The starting design was a helical minibinder of 71 residues, modelled against AseR, an HTH-type transcriptional repressor from Bacillota. The effects described here were all predicted, and none rests on a binding measurement.

Target sequence: MREKKQQDMVEICKALGDLNRLKIMQYLIDGEACACDILPDLDITQPTLSHHMKILSRAGLIDDRKEGKWHFYTINAEVIREFQQFLAQVARSKVGHRKSSRCLGLCCGGAWKAE

Starting design: SPFAEEFRRLGLSEEARRRIAAAGRVASRVLAEMLGEEEDEDEGESEEEASIESAEEAAEILEAFLDYLLS

Co-folded model of the target and the binder:
């Protein structure tokens, strides 16, 4: 059975599957910002940034506050909390079948480390 | 989780961002398969995606990032 909530979670996962979108989210940790503040920290064009902001907004990960002609973006904590609750259920229950990726001879255990 | 503590202490390194993005792509693929959605196979799988052993591991990585965002 397909649920609207499950499809919303797919969109969030897709939105987080891009390096530039993660940099945008990281930038917004320190507070509200407009695209002109964010763009210099990214090696992309303005149309590409606009595309990413639309993706993040559609997934609900950011809010877009329009003031005059300016757009100010913030992290949407409520959506993030909902996604955290979903992920906690995944960690405790069976989410579909096995992982979609394969272990192609990589060492497991310690593959995930902070820099 | 150990991921959340590390992200708070060091911020997001380039390597950490690659892992988080890979976790997002793995998680989206698993969930889309459960919903019967067709995935775009043209993207190919990155080395970071291949290193993620399970949907549970992807969820743990994503959860740590979310904790970081709310910190």
């Amino acid at each position: 059975m397909r649920e609207k909530k499950q499809q919303d979670m797919v969109e969030i996962c897709k939105a987080l599957g891009d390096l530039n979108r993660l940099k945008i989210m990281q930038y917004l940790i320190d507070g509200e910002a407009c695209a002109c503040d964010i763009l210099p920290d990214l090696d992309i064009t303005q149309p590409t940034l606009s595309h990413h902001m639309k993706i993040l907004s559609r997934a609900g990960l950011i809010d877009d506050r329009k003031e005059g002609k300016w757009h100010f973006y913030t992290i949407n904590a409520e959506v993030i909390r909902e996604f955290q609750q979903f992920l906690a259920q995944v960690a405790r229950s069976k989410v579909g079948h096995r992982k979609s990726s394969r272990c192609l001879g990589l060492c497991c255990g310690g593959a995930w480390k902070a820099e | 989780s150990p991921f959340a503590e590390e992200f708070r202490r060091l911020g997001l390194s380039e390597e950490a961002r690659r892992r988080i993005a890979a976790a997002g792509r793995v998680a989206s693929r698993v969930l889309a398969e459960m919903l019967g959605e067709e995935e775009d196979e043209d993207e190919g799988e990155s080395e970071e995606e291949a290193s993620i052993e399970s949907a549970e591991e992807a969820a743990e990585i994503l959860e740590a990032f979310l904790d970081y965002l709310l910190s």

The binder's second helix lay along the target from Gln6 to Gln26. Its fourth helix covered a largely hydrophobic surface that included target Met25, Ile29, Ile80 and Phe83, and hydrogen-bonded to target Gln84.

The first candidate had methionine in place of Phe3, leucine in place of Ala21 and phenylalanine in place of Leu35, and it ranked lower. Position 3 remained out of steady contact, while Leu21 additionally reached target Leu19 and Phe35 reached target Phe86. However, the binder shifted and its second helix lost contacts with target Cys13, Gly17 and Leu22, suggesting that the extra bulk disturbed its seating.

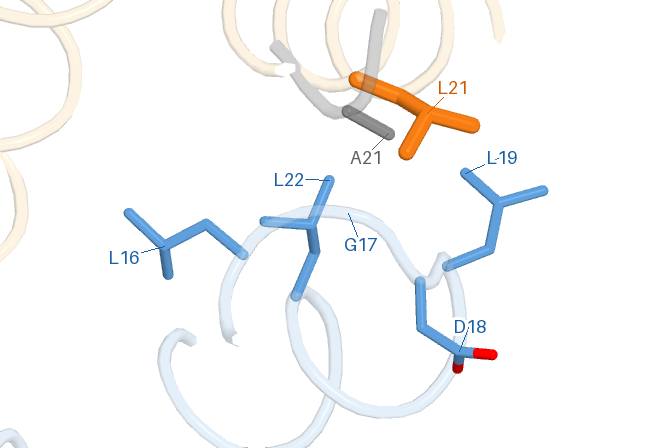
Leucine in place of Ala21 near target Gly17, Asp18 and Leu19, with the old side chain gray, the new one orange and target residues blue. These views use one predicted model apiece and draw its polar contacts as dashes; only those that persist from model to model count as bonds in the text.

Lysine in place of Leu12, alanine in place of Gly24 and phenylalanine in place of Leu35 left predicted affinity about the same. Lys12 gave up the packing on target Gln26, whereas Ala24 met target Leu16 and Phe35 added target Val10 and Phe86. Gains and losses in the shifted pose may have cancelled.

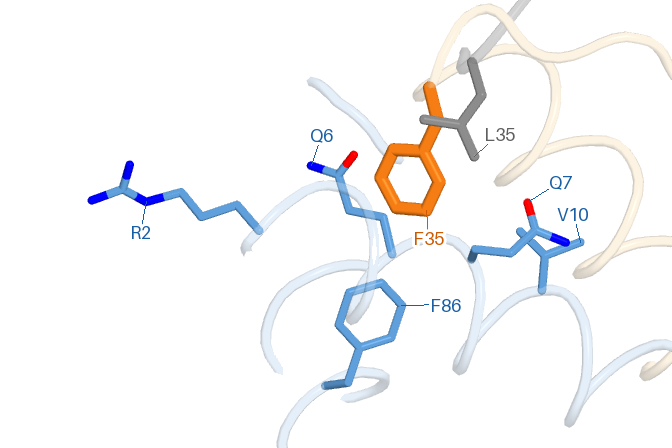
Phenylalanine in place of Leu35, with target Gln6, Val10 and Phe86.

Glycine in place of Glu37, with phenylalanine in place of Ile61, brought a large predicted loss. No reliable binding arrangement emerged. Glu37 had only grazed the target and Ile61 had made no stable contact, so the contacts offered no explanation.

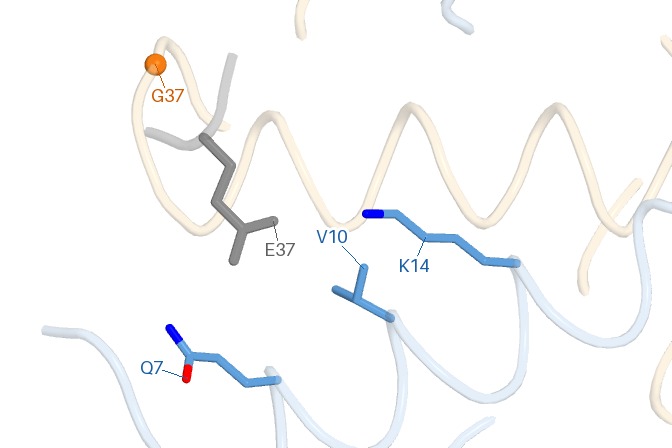
Glycine in place of Glu37, overlaid on the earlier pose beside target Gln7, Val10 and Lys14.

With aspartate in place of Glu6, valine in place of Leu12 and tyrosine in place of Leu69, the modelled interface deteriorated sharply. Asp6 made no steady contact, and the shorter Val12 scarcely reached target Gln26. Tyr69 added target Ile75 and Ile80 and a hydrogen bond to the target's Met25 backbone, but neighboring Leu70 left target Ala77. The ring may have crowded this patch.

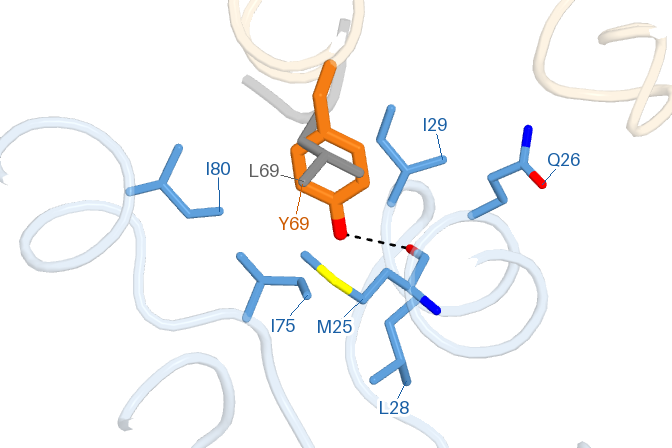
Tyrosine in place of Leu69, among target Met25, Ile29, Ile75 and Ile80.

Isoleucine in place of Val30 and glutamine in place of Glu49 were computed to be roughly neutral. Neither position held the target before or after.

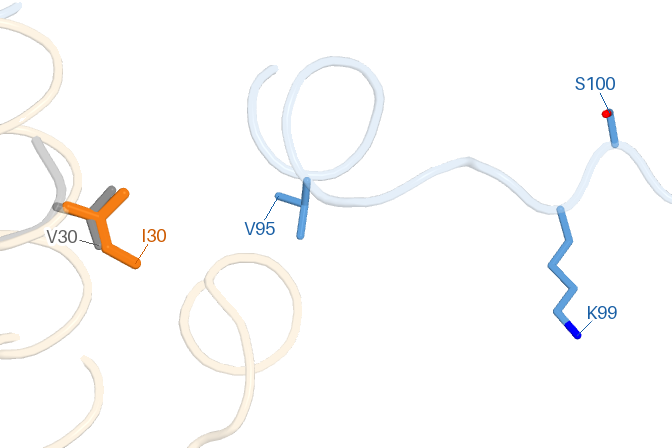
Isoleucine in place of Val30, with target Val95, Lys99 and Ser100.

Tryptophan in place of Arg17 and tyrosine in place of both Arg18 and Arg19 produced no clear predicted change. Trp17 removed a positive charge near target Lys23 and packed more broadly, but forfeited the hydrogen bond to target Gln26. Tyr18 kept target Leu19, Tyr19 only brushed target Trp112, and the pose shifted, trading contacts elsewhere.

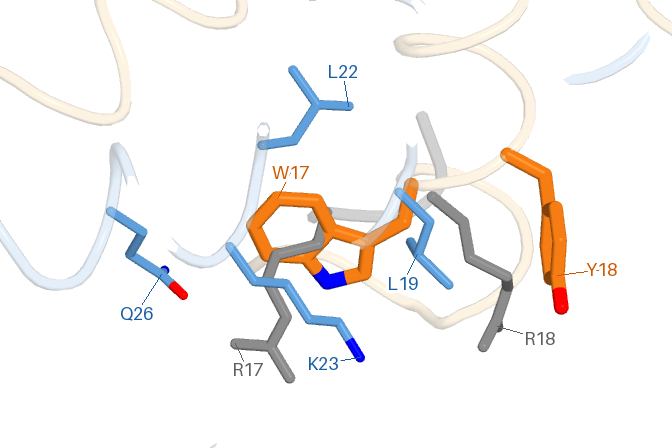
Tryptophan in place of Arg17 and tyrosine in place of Arg18, with target Leu19, Leu22, Lys23 and Gln26.

Predicted affinity fell with tyrosine in place of Val30, phenylalanine in place of Gly36 and lysine in place of Glu49. The binder moved, but none of these positions engaged the target in either design, leaving the cause unclear.

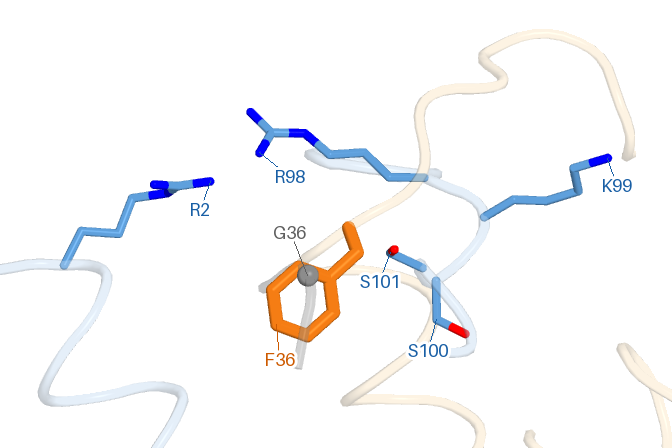
Phenylalanine in place of Gly36, with target Arg2 and Arg98 to Ser101.

Alanine in place of Ser13, arginine in place of Ile20 and methionine in place of Leu69 were computed to be strongly unfavorable. The binder could not be placed with confidence. Ser13 had made no steady contact, but Ile20 had rested on target Leu22, and Leu69 on target Met25 and Ile29. A charge against Leu22 was a plausible, though unisolated, cause.

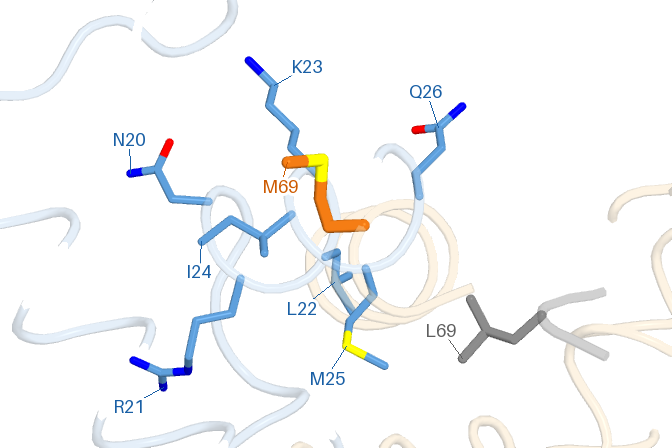
Methionine in place of Leu69, overlaid on the earlier pose near target Leu22, Met25 and Gln26.

Isoleucine in place of Glu63 and threonine in place of Leu66 gave a predicted gain. Glu63 had hydrogen-bonded to target Gln84, whereas Ile63 packed on target Leu87. Thr66, which has both a methyl and a hydroxyl, preserved the packing on target Ile80, Phe83 and Gln84 and supplied its own bond to Gln84. The pair seemed to add hydrophobic contact while still satisfying that polar side chain, and this candidate became the best design so far.

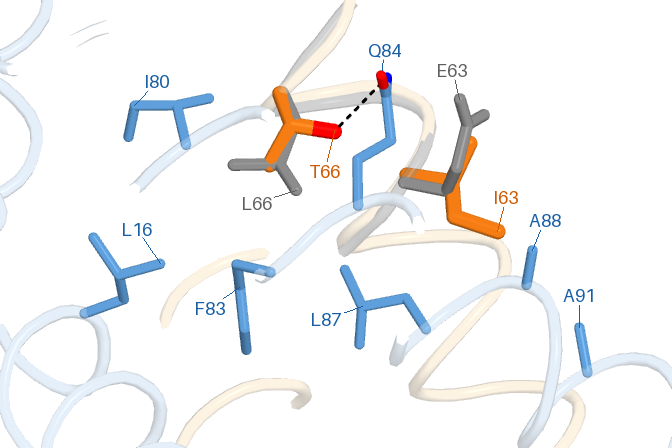
Isoleucine in place of Glu63 and threonine in place of Leu66, with target Ile80, Phe83, Gln84 and Leu87.

On that background, a candidate with tryptophan in place of both Ala59 and Leu62 ranked far lower. Trp59 lost target Ala91, while Trp62 extended from target Leu87 to Cys13, Leu16 and Phe83. The binder's second helix lost contacts with target Cys13, Gly17 and Asp18, as though the large rings had wedged it away.

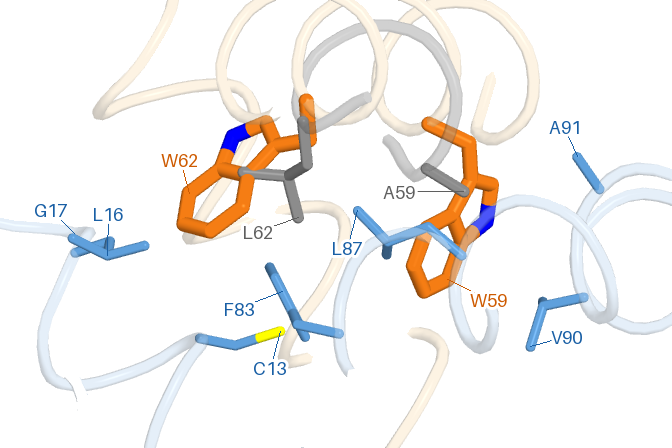
Tryptophan in place of Ala59 and Leu62, with target Cys13, Leu16, Phe83, Leu87 and Val90.

The modelled interface deteriorated with isoleucine in place of Val26, phenylalanine in place of Leu35 and valine in place of Ile52. Of these, only position 35 held the target, again adding Val10 and Phe86. The accompanying shift drew binder Ala59 off target Leu87 and Val90, perhaps costing more than the ring contributed.

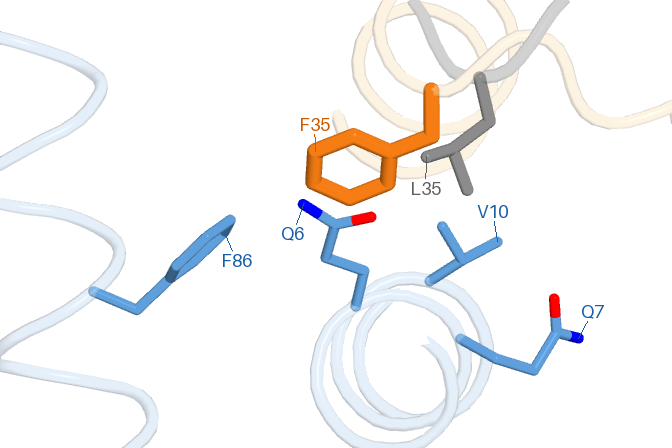
Phenylalanine in place of Leu35, beside target Gln6, Val10 and Phe86.

Methionine in place of Arg29 and arginine in place of Leu69 lowered predicted affinity steeply. Position 29 remained uninvolved, but Arg69 left target Met25 and hardly reached Ile29, consistent with a charge being unsuited to that nonpolar patch. The binder shifted, and its Thr66, Glu67 precursor Asp67, and Tyr68 all lost contacts.

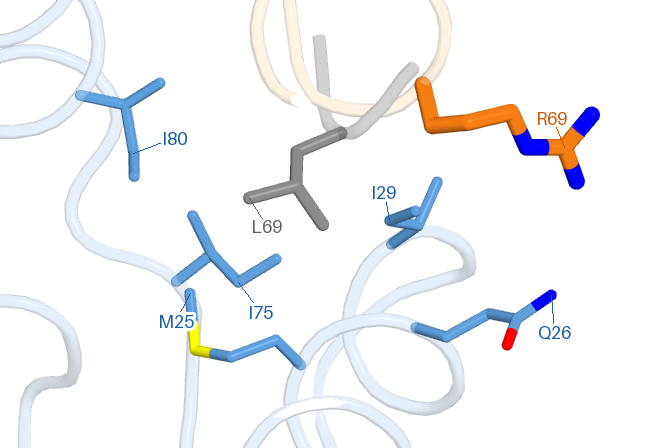
Arginine in place of Leu69, with target Met25, Ile29 and Ile80.

With alanine in place of Ser28, proline in place of Ala55 and glutamate in place of Asp67, predicted affinity rose. Ala28, a good helix former, retained target Cys13 and Lys14, Pro55 still only skimmed target Val90, and Glu67 gave up the hydrogen bond to target Gln84. The pose changed, however, and binder Phe3 now packed on Leu104, Leu106 and Cys107 in the target's C-terminal tail. This new surface may have accounted for the gain, although no single substitution could be credited. All three were carried forward in the new best design so far.

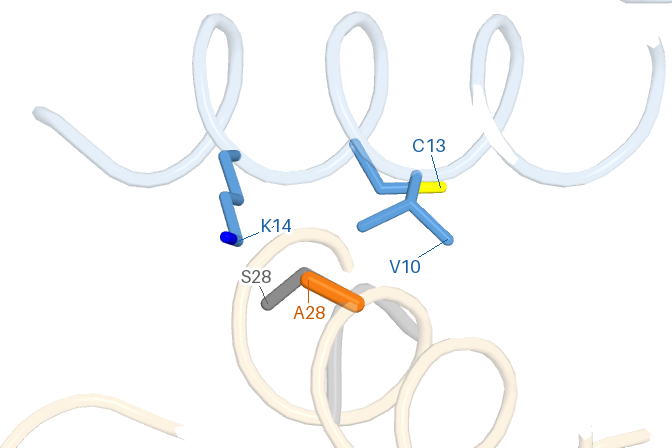
Alanine in place of Ser28 beside target Val10, Cys13 and Lys14, with the old binder overlaid on the new pose.

Threonine in place of Glu15, isoleucine in place of Ala21 and serine back in place of Ala28 caused a large predicted loss. Thr15 lost a faint contact with the tail. Ile21 added target Leu19 and Leu22, but Ser28 now barely met target Cys13 and Lys14, and binder Phe3 left the tail. As with leucine, bulk at position 21 may have displaced the helix.

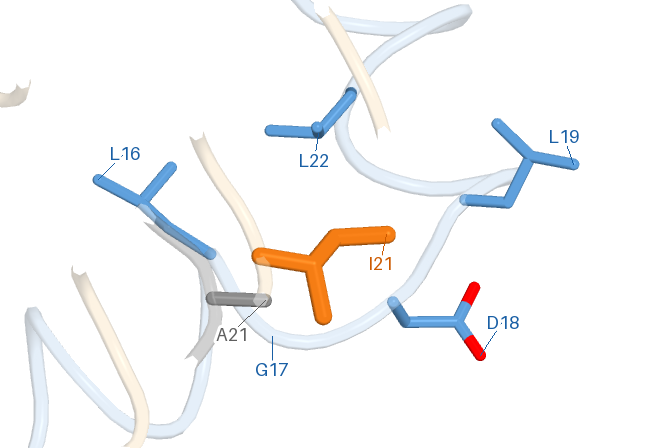
Isoleucine in place of Ala21, with target Gly17, Asp18, Leu19 and Leu22.

A candidate with glutamate in place of Leu10, serine in place of Gly24 and phenylalanine in place of Leu35 ranked lower. Glu10 abandoned target Trp112, and Ser24 hydrogen-bonded to the target's Leu16 backbone. Phe35 exchanged target Glu3 and Gln7 for Val10, while the shifted binder lost Phe3's hold on the tail.

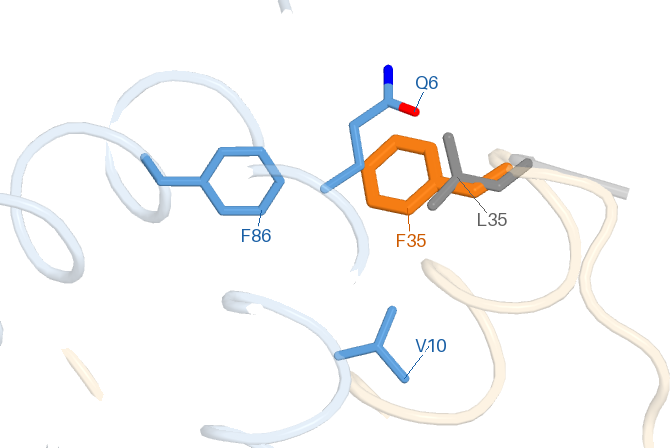
Phenylalanine in place of Leu35 near target Gln6, Val10 and Phe86, with the old binder overlaid on the new pose.

Glutamine in place of both Leu10 and Glu57, with glutamate in place of Leu70, was computed to be unfavorable. Gln10 lost target Trp112, neutral Gln57 lost the salt bridge to target Arg102, and Glu70 kept target Ile80 but not Ala77. Binder Phe3 also came off the tail, possibly because neighboring supports had gone.

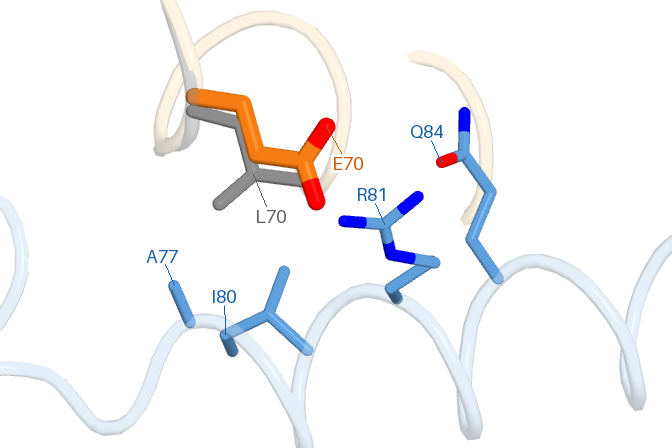
Glutamate in place of Leu70, with target Ala77, Ile80 and Arg81.

Predicted affinity fell sharply with aspartate in place of Phe3, glycine in place of Glu15 and tyrosine in place of Arg25. Asp3, small and charged, made none of the ring's hydrophobic contacts with the tail, and Tyr25 lost the hydrogen bond to the target's Gly17 backbone. Gly15 made no steady contact and may have loosened its helix.

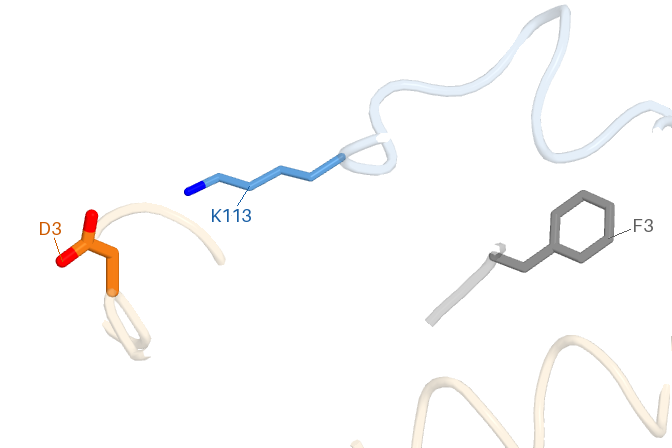
Aspartate in place of Phe3 near target Lys113, with the old binder overlaid on the new pose.

Serine in place of Gly24 and phenylalanine in place of Leu35, this time with Leu10 intact, gave a predicted loss. Ser24 again bonded to the target's Leu16 backbone, Phe35 again lay on target Gln6 and Val10, and binder Phe3 again left the tail. The pair was therefore unfavorable even without Glu10, perhaps because it moved the binder.

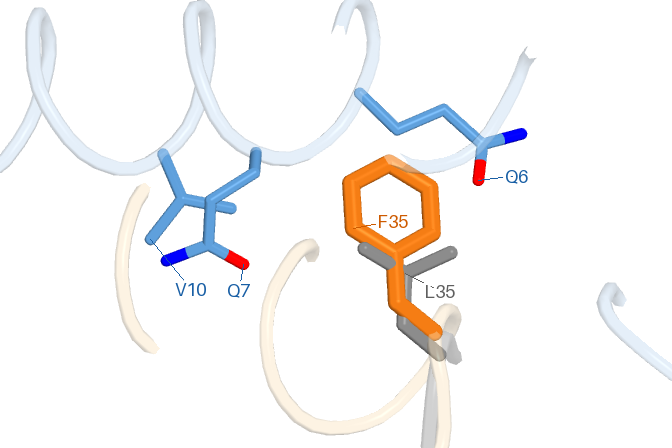
Phenylalanine in place of Leu35 near target Gln6, Gln7 and Val10, with the old binder overlaid on the new pose.

With valine in place of Glu15 and tyrosine in place of Ile61, the modelled interface deteriorated. Ile61 had packed on target Leu104 and Leu106, but neither new residue made steady contact, and binder Phe3 lost the tail as the pose shifted. The larger, more polar tyrosine may have fitted poorly against those leucines.

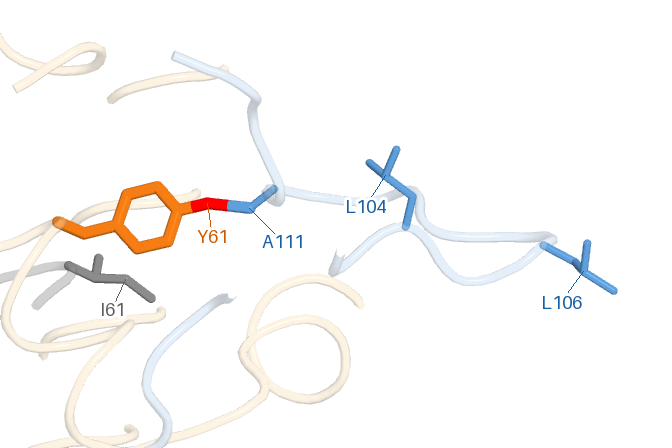
Tyrosine in place of Ile61, with target Leu104, Leu106 and Ala111.

The best design overall combined Ala28, Pro55, Ile63, Thr66 and Glu67. It ranked higher than the starting design, and its interface was predicted with confidence.

Final design: SPFAEEFRRLGLSEEARRRIAAAGRVAARVLAEMLGEEEDEDEGESEEEASIESPEEAAEILIAFTEYLLS

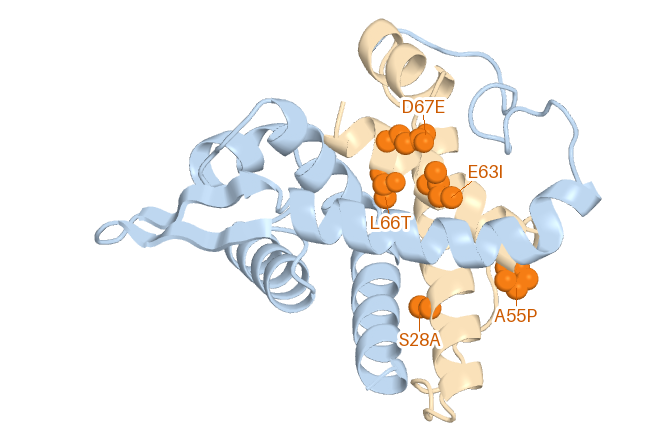
The final complex, with the target pale blue, the binder pale orange and side chains that differ from the start as orange spheres.

Taken together, the predictions favored a binder that covered three regions of AseR. Along the target's N-terminal helices, they favored small residues at binder positions 21, 24 and 28, isoleucine at 20, leucine at 35, and Arg25 bonded to the target's Gly17 backbone. On the adjoining hydrophobic surface, they favored alanine at 59 and aliphatic side chains at 62, 63, 69 and 70, with Thr66 satisfying target Gln84. At the tail, they favored hydrophobic Phe3, Leu10 and Ile61, with Glu57 opposite target Arg102.

Candidates that put charges on these nonpolar patches, or bulkier residues at 21, 59, 61, 62 or 69, ranked lower, and phenylalanine at 35 never accompanied a predicted gain. Because substitutions came in groups, these preferences remained inferences. Extra contacts from one side chain repeatedly coincided with losses elsewhere, so the predictions favored side chains that let the whole binder stay seated.